Client: Which residue stands out at this site?

Consultant: A phenylalanine, the only aromatic residue in a patch rich in acidic side chains and glycines. The target is a carboxypeptidase regulatory-like domain-containing protein from Xanthocytophaga. Every structure and binding effect we discuss is computed, not measured.

Client: Here is the target: MKKAALGLLILTLLSFAFTTPKQITTTALRVTVLDDAGNIQEGAKVTLYKTQEDFEKEQNPVSAAQTTSNKGFVIFRSLEPKIYYVAVSKGDLDNSGGSTQTQELKSGAVNKVNIIIE

And the starting 92-residue minibinder: SEALAAALAQGTPEQREQRFRFYASQFLPDRQEFLQWIRRQMRAAGAKGMNMREKRELRRRLIREYIRQNQGRVDPDFLDAARQYYLSEANQ

This is the structural model for those sequences.
Amino acid sequence: MKKAALGLLILTLLSFAFTTPKQITTTALRVTVLDDAGNIQEGAKVTLYKTQEDFEKEQNPVSAAQTTSNKGFVIFRSLEPKIYYVAVSKGDLDNSGGSTQTQELKSGAVNKVNIIIE
Amino acid sequence: SEALAAALAQGTPEQREQRFRFYASQFLPDRQEFLQWIRRQMRAAGAKGMNMREKRELRRRLIREYIRQNQGRVDPDFLDAARQYYLSEANQ
């Protein structure tokens, strides 16, 4: 399921040399949330953690939790090329019974994972 | 059953748990019945007030209980492998 994605963001049109915007070349993670039948889930809260301990105790998240769009995913940017831990919830459903960690992220790419809540 | 148990025991603890849960879902008599039962048990135990570690620990215990209660409806090869897997983890 890995797909190399553009790690470069161009935020502005062409600019003059003295005002050239800084390109962002970061490692990113796209988290898609599915239910146990494989349907995408809008409105799921997704939180990312750097360590298993922080994930298990639900402390020190990498950034503010994000909520999945009507396309069922969120994107976390400016990550390190390491394993991350993902907590997902929507109503009474969560991923405590399923997958909770990523592969080691590829540097400079948009890495993708699917997380099932049940 | 011995080959399945060996396959279930490979990898990191997280990989082993994920693999076990996948195979458990394949050998259970009704996946929806299992998921509904798990949800009821988690709710009754007050899972809303638990952190992720507590929820995952509770789910492990509930899966063992479900298999135990339904062992006559579970593939005997999987039941044997699941018993070996869970007993092995408990002794480590």
């Amino acid at each position: 399921m890995k797909k190399a994605a553009l790690g470069l963001l161009i935020l502005t049109l062409l600019s003059f040399a003295f005002t050239t915007p800084k390109q962002i070349t970061t490692t990113a993670l796209r988290v898609t949330v599915l239910d146990d039948a494989g349907n995408i889930q809008e409105g799921a809260k997704v939180t990312l953690y750097k360590t298993q301990e922080d994930f298990e105790k639900e402390q020190n998240p990498v950034s503010a939790a994000q909520t999945t769009s009507n396309k069922g995913f969120v994107i976390f940017r400016s990550l390190e090329p390491k394993i991350y831990y993902v907590a997902v919830s929507k109503g009474d459903l969560d991923n405590s019974g399923g997958s909770t960690q990523t592969q080691e992220l590829k540097s400079g790419a948009v890495n993708k994972v699917n997380i099932i809540i049940e | 059953s011995e080959a399945l148990a060996a396959a279930l025991a490979q990898g990191t603890p997280e990989q082993r748990e994920q693999r076990f849960r996948f195979y458990a879902s394949q050998f259970l008599p009704d996946r929806q019945e299992f998921l509904q039962w798990i949800r009821r048990q988690m709710r009754a135990a007050g899972a809303k007030g638990m952190n992720m570690r507590e929820k995952r620990e509770l789910r492990r215990r509930l899966i063992r209980e479900y298999i135990r209660q339904n062992q006559g409806r579970v593939d005997p090869d999987f039941l044997d492998a699941a018993r070996q897997y869970y007993l092995s983890e408990a002794n480590q």

The best design so far serves as the template. Is it correct to say that the R43L, N51D variant outperforms it?

Consultant: Incorrect; it is predicted to underperform, and its placement is uncertain. Binder Arg43 only grazes target Asp92, and binder Asn51 brushes target Glu56, Lys57 and Glu58. Removing a positive charge and adding a negative one probably suits this acidic surface poorly.

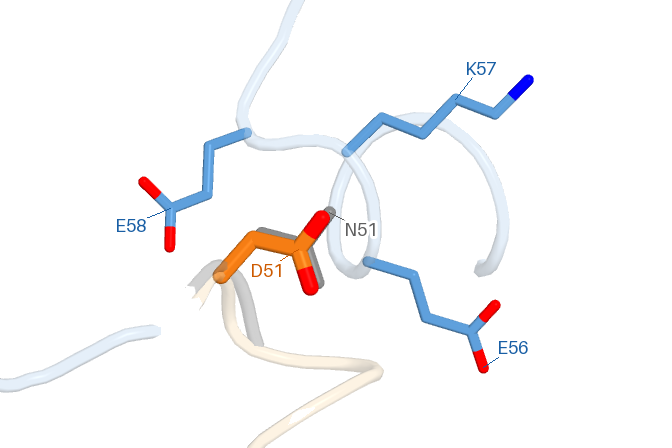
N51D beside target Glu56, Lys57 and Glu58, with the old side chain gray, the new one orange and target residues blue. Only one of the repeated predictions is pictured each time, with dashes for its possible hydrogen bonds; the text follows the consensus of the predictions, so the two can differ.

Client: Does the R31Q, K55L variant hold on more tightly?

Consultant: Seemingly not; its predicted grip loosens greatly, leaving no reliable pose. In the template, binder Arg31 and Lys55 form salt bridges with target Asp36 and Asp94, respectively. Neutral replacements cannot keep those pairings, though either loss could dominate.

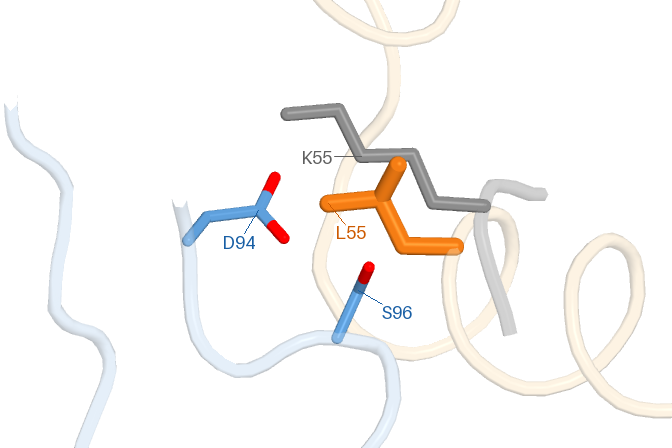
K55L laid onto the template's pose, near target Asp94 and Ser96.

Client: Is binding diminished in the L35F, R39F variant?

Consultant: Yes, sharply diminished in the prediction, with no dependable placement. In the binder's third helix, Leu35 rests against target Asp36 and Glu118, and Arg39 against target Leu93. Rigid aromatic rings may fit badly among these carboxylates.

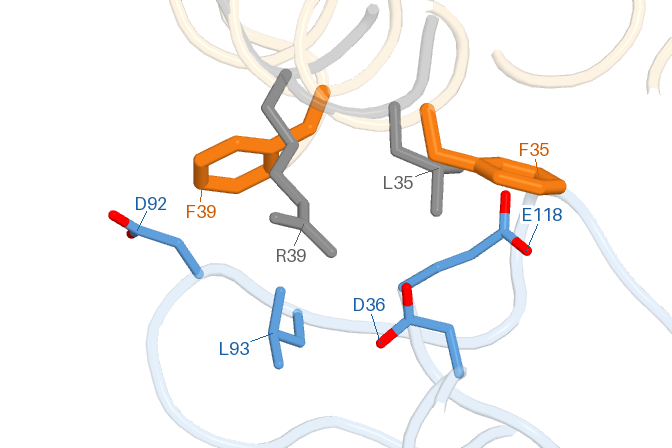
L35F and R39F laid onto the template's pose, near target Asp36, Asp92, Leu93 and Glu118.

Client: R31E with R59K would impair recognition. True?

Consultant: True, predicted recognition suffers severely, and the pose is unresolved. Glutamate at binder position 31 would likely repel target Asp36. Binder Arg59 bridges to target Glu118 and hydrogen-bonds to Ser96, a combination the shorter lysine may struggle to maintain.

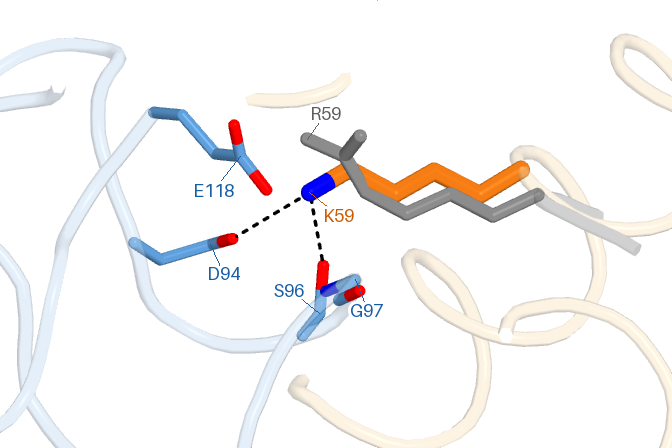
R59K near target Asp94, Ser96, Gly97 and Glu118.

Client: Does the Q32F, M52E variant outperform the template?

Consultant: No, it is predicted to fall far behind, without a trustworthy pose. Binder Gln32 hydrogen-bonds to target Asp36, which phenylalanine's ring cannot do. Binder Met52 nestles against target Phe55, Glu56 and Ser96, where a carboxylate would plausibly be unwelcome.

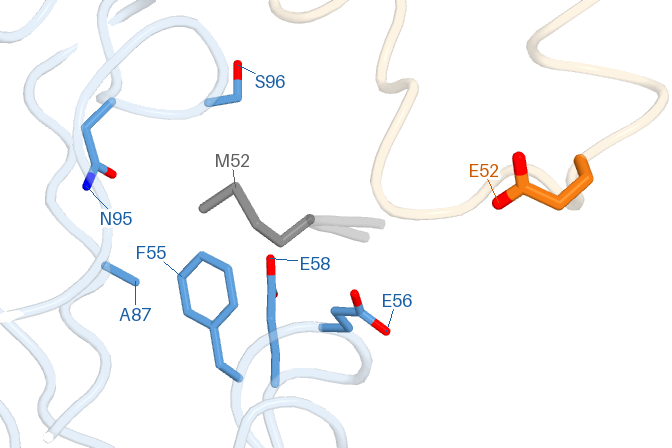
M52E laid onto the template's pose, near target Phe55, Glu56, Glu58 and Ser96.

Client: Does R39K alone give a tighter hold?

Consultant: Seemingly not; the modelled grip is far looser, and the binder finds no convincing position. Binder Arg39 lies against target Leu93, with Asp36 nearby. Lysine keeps the charge, so arginine's reach or flat guanidinium group probably matters.

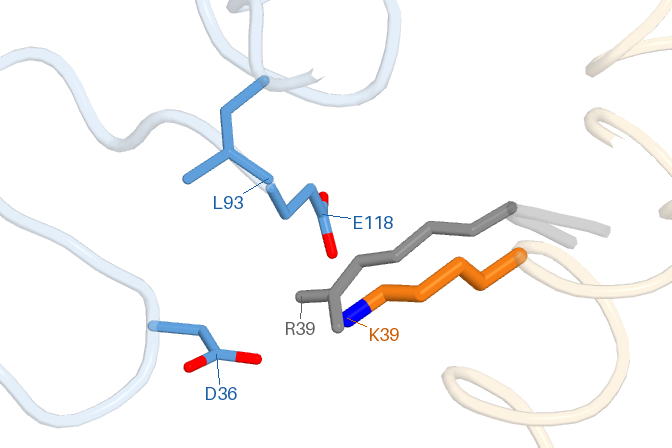
R39K near target Asp36, Leu93 and Glu118.

Client: Is binding diminished with K55R and D80E?

Consultant: No; predicted binding is enhanced, and this variant becomes the template. Where binder Lys55 paired with target Asp94, arginine spans both Asp94 and Glu58. Binder Arg31 also gains a bridge to target Glu118, although binder Arg56 loses a hydrogen bond to target Ser96. Binder position 80 makes no lasting contact, so K55R is the likelier contributor, though it is not isolated.

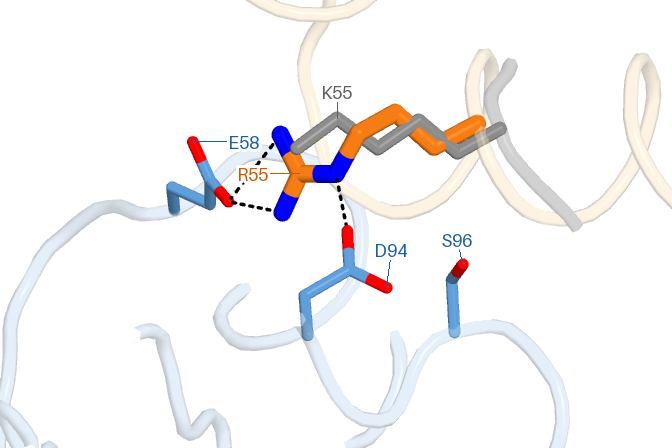
K55R near target Glu58, Asp94 and Ser96.

Client: R39M with K48S would impair recognition. True?

Consultant: True, computed recognition is badly impaired, with no clear pose. In this template, binder Arg39 forms a salt bridge with target Asp36, and binder Lys48 with target Asp92. Methionine might preserve packing against target Leu93, but neither replacement supplies a charge.

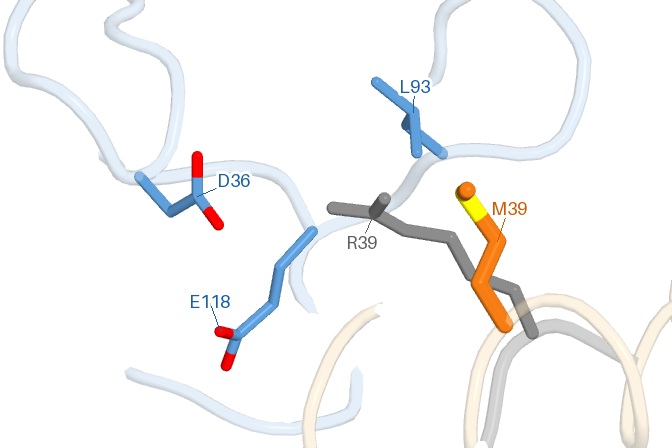
R39M near target Asp36, Leu93 and Glu118.

Client: Is it correct that Q18R, R21A and G72Q together beat the template?

Consultant: Incorrect; predicted performance is on par, so the template stays. Binder Arg21 gives up its hydrogen bond to the backbone of target Gly97, and binder position 18 its faint touch on target Ser99. Position 72 stays off the interface. Those lost contacts appear dispensable, or are offset by binder Asn51 settling against target Glu58.

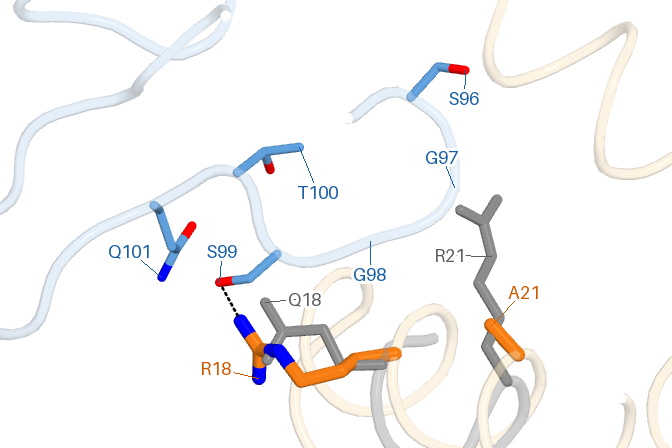
R21A and Q18R beside the target loop from Ser96 to Gln101.

Client: Does the Q32R variant hold on more tightly?

Consultant: Seemingly not; its predicted grip stays similar, and it is not kept. Binder Gln32's hydrogen bond to target Asp36 disappears, and arginine finds no stable partner. That bond looks optional, which points suspicion toward M52E in the earlier pair, although phenylalanine could cause trouble of its own.

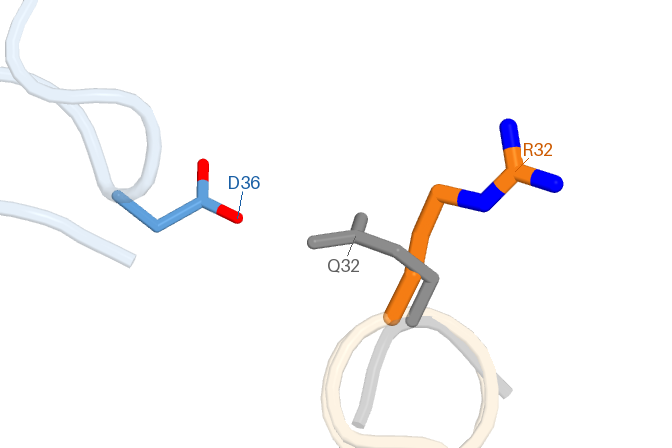
Q32R near target Asp36.

Client: Is binding diminished with E14Q, R43E and K48Y?

Consultant: Yes, greatly diminished by prediction, and no pose is credible. Binder Glu14 hydrogen-bonds to target Thr100, which glutamine could also do. Binder Arg43 and Lys48 both pair with target Asp92, so reversing one charge and removing the other is the likelier problem.

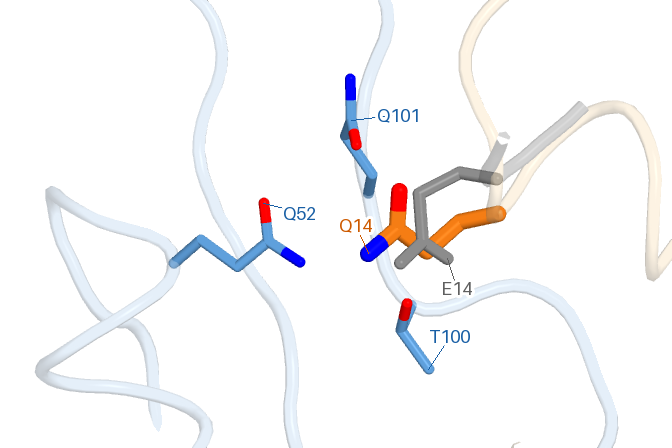
E14Q near target Gln52, Thr100 and Gln101.

Client: L28R would impair recognition. True?

Consultant: Not true; predicted recognition improves greatly, making this the new template. Neither leucine nor arginine at this third-helix position steadily touches the target. Elsewhere, binder Glu17 and Arg21 come to rest on target Ile116, while the hydrogen bonds to target Thr100 and Gly97 from binder Glu14 and Arg21 vanish. Added positive charge or altered helix packing might help, but the contacts do not establish why.

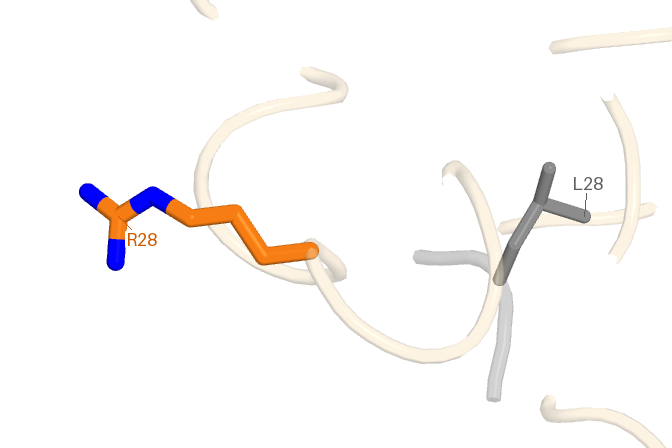
L28R with the old binder laid onto the new pose, and no target residue close enough to draw.

Client: Does the F20R, Q26M, E89D variant outperform the template?

Consultant: It does, by prediction, and all three mutations carry forward. None of these positions contacts the target steadily, before or after, but the pose shifts. Binder Glu17 and Arg21 leave target Ile116, and the binder's N-terminus engages: Ser1 hydrogen-bonds to target Gly38, Ala3 to target Asn114, and Leu4 meets target Leu34. The effect seems indirect, and no single mutation can take the credit.

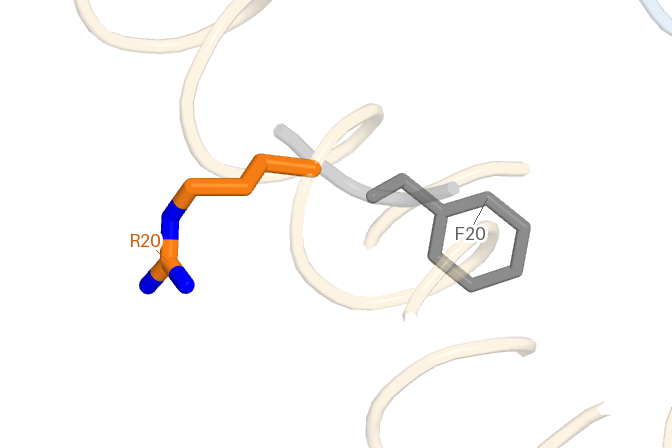
F20R, with no target residue close enough to draw.

Client: Does R53H tighten the hold?

Consultant: Seemingly not; the modelled grip is much the same, so the template stands. Binder Arg53 lies against target Glu56 and shares a backbone hydrogen bond with it. Histidine keeps both and adds another hydrogen bond to Glu56. The backbone may matter more here than the side chain.

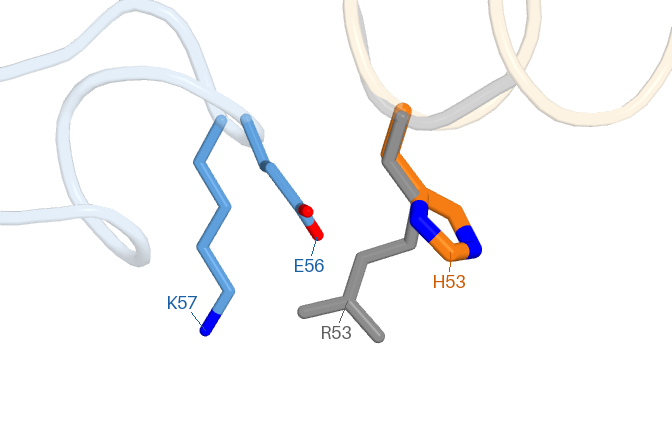
R53H beside target Glu56 and Lys57.

Client: Is binding diminished with S1R, R43F and M52I?

Consultant: Yes, predicted binding is diminished. Binder position 1 loses its hydrogen bond to target Gly38, and position 43 its salt bridge to target Asp92. Binder Ile52 still meets target Phe55 but, shorter and branched, misses Ala87 and Ser96, which methionine reaches. Any of these losses could contribute.

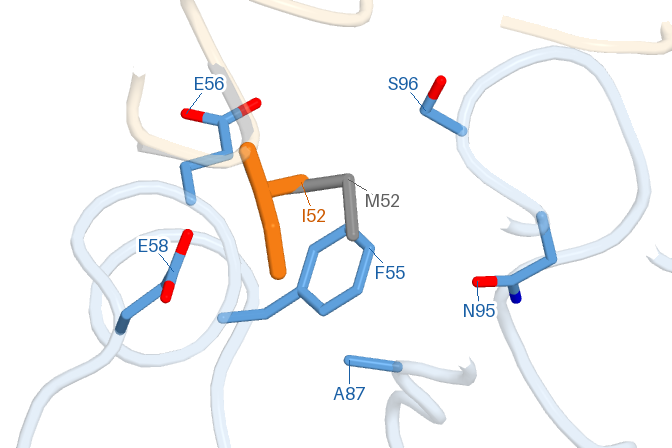
M52I near target Phe55, Glu56, Glu58, Ala87 and Ser96.

Client: N51E, M52I and Y85L would impair recognition. True?

Consultant: True, and the predicted loss is large. Binder Asn51 rests on target Lys57, whereas glutamate merely skims target Glu56 and Glu58, perhaps repelled. Binder Ile52 again misses target Ala87 and Ser96, and binder Leu85 lacks tyrosine's light contact around target Gly97. Binder Ala3 and Leu4 also lose their holds on target Asn114 and Leu34.

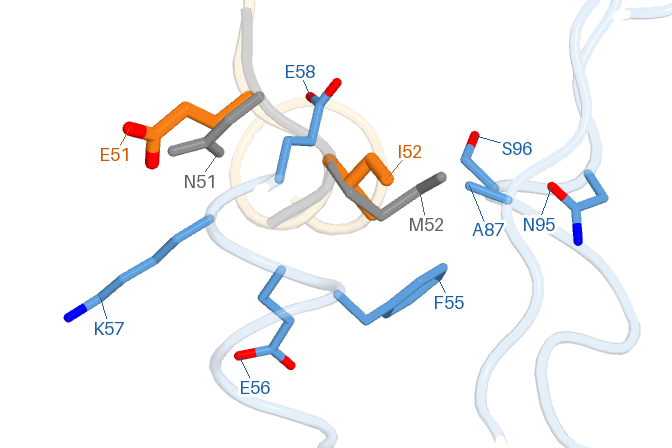
M52I and N51E near target Phe55, Glu56, Lys57, Glu58 and Ala87.

Client: Is it correct that the Q10H, N51P variant outperforms the template?

Consultant: Incorrect; it is expected to underperform. Binder Gln10 lies along target Val113 and Asn114, hydrogen-bonding to the latter's backbone, while histidine makes only glancing contact. Binder Pro51 leaves target Lys57, and binder Ser1 and Leu4 slip from target Gly38 and Leu34. Glutamine's flexible amide probably suits this strand better, though proline may share the blame.

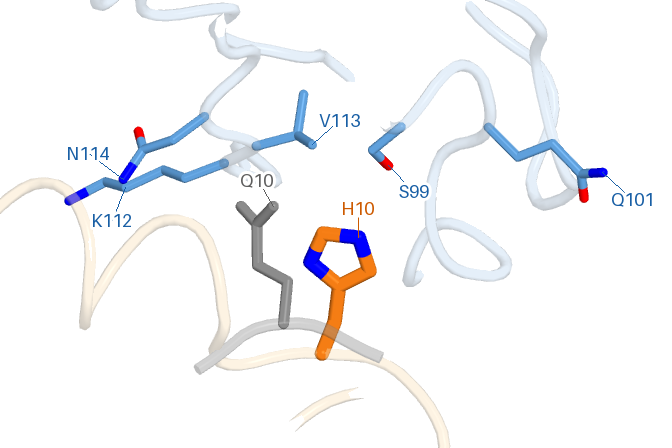
Q10H near target Ser99, Gln101, Val113 and Asn114.

Client: Does the L4F variant hold on more tightly?

Consultant: Seemingly not; its predicted grip stays similar, and leucine remains. Binder Leu4 covers target Leu34, Gly38 and Ile116. Phenylalanine keeps the latter two but loses Leu34, while binder Arg59 gains a hydrogen bond to target Glu118's backbone. This hydrophobic patch apparently accepts either residue.

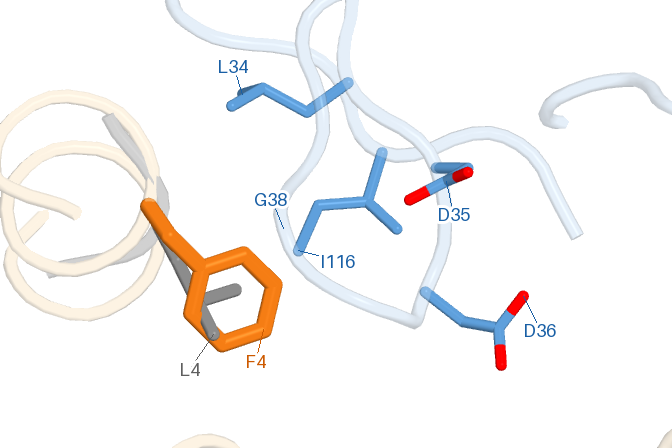
L4F near target Leu34, Gly38 and Ile116.

Client: Which design comes out best overall?

Consultant: The one carrying K55R, D80E, L28R, F20R, Q26M and E89D. It is predicted to bind far better than the start, with a confidently modelled interface.

Its sequence is: SEALAAALAQGTPEQREQRRRFYASMFRPDRQEFLQWIRRQMRAAGAKGMNMRERRELRRRLIREYIRQNQGRVDPDFLEAARQYYLSDANQ

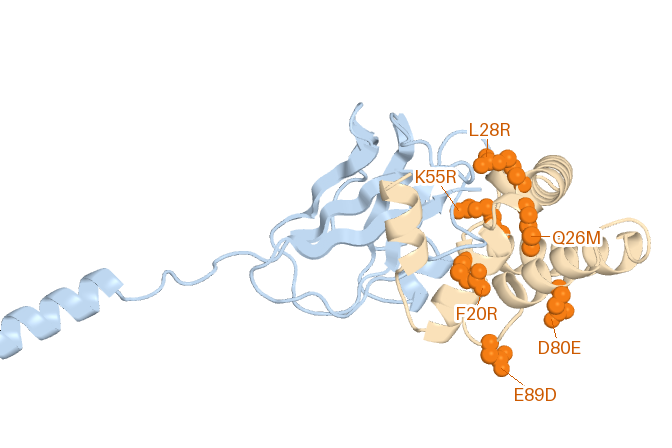
The final complex, with the target pale blue, the binder pale orange and side chains that differ from the start as orange spheres.

Client: So what does this target want from a binder?

Consultant: The predictions favor arginines facing its acidic residues: binder Arg39 at target Asp36, Arg43 at Asp92, Arg55 at Glu58 and Asp94, and Arg59 at Asp94 and Ser96. The evidence is clearest at position 39, where even lysine falls far short.

They also favor a long, flexible hydrophobic residue at binder position 52, reaching target Phe55 and Ala87, with a small neutral amide at 51. Binder position 4 suits a hydrophobe against target Ile116, and position 10 a glutamine along target Asn114. Binder Tyr23 and Tyr86 hydrogen-bond to target Glu118, though no variant tests them. Away from the interface, arginine at binder position 28 is strongly favored.

Variants that strip positive charge from the binding face, place carboxylates opposite the target's own, or put aromatic rings at binder positions 35 and 39 are predicted to fare poorly. Those changes come in combinations, so they are patterns to avoid, with individual blame uncertain.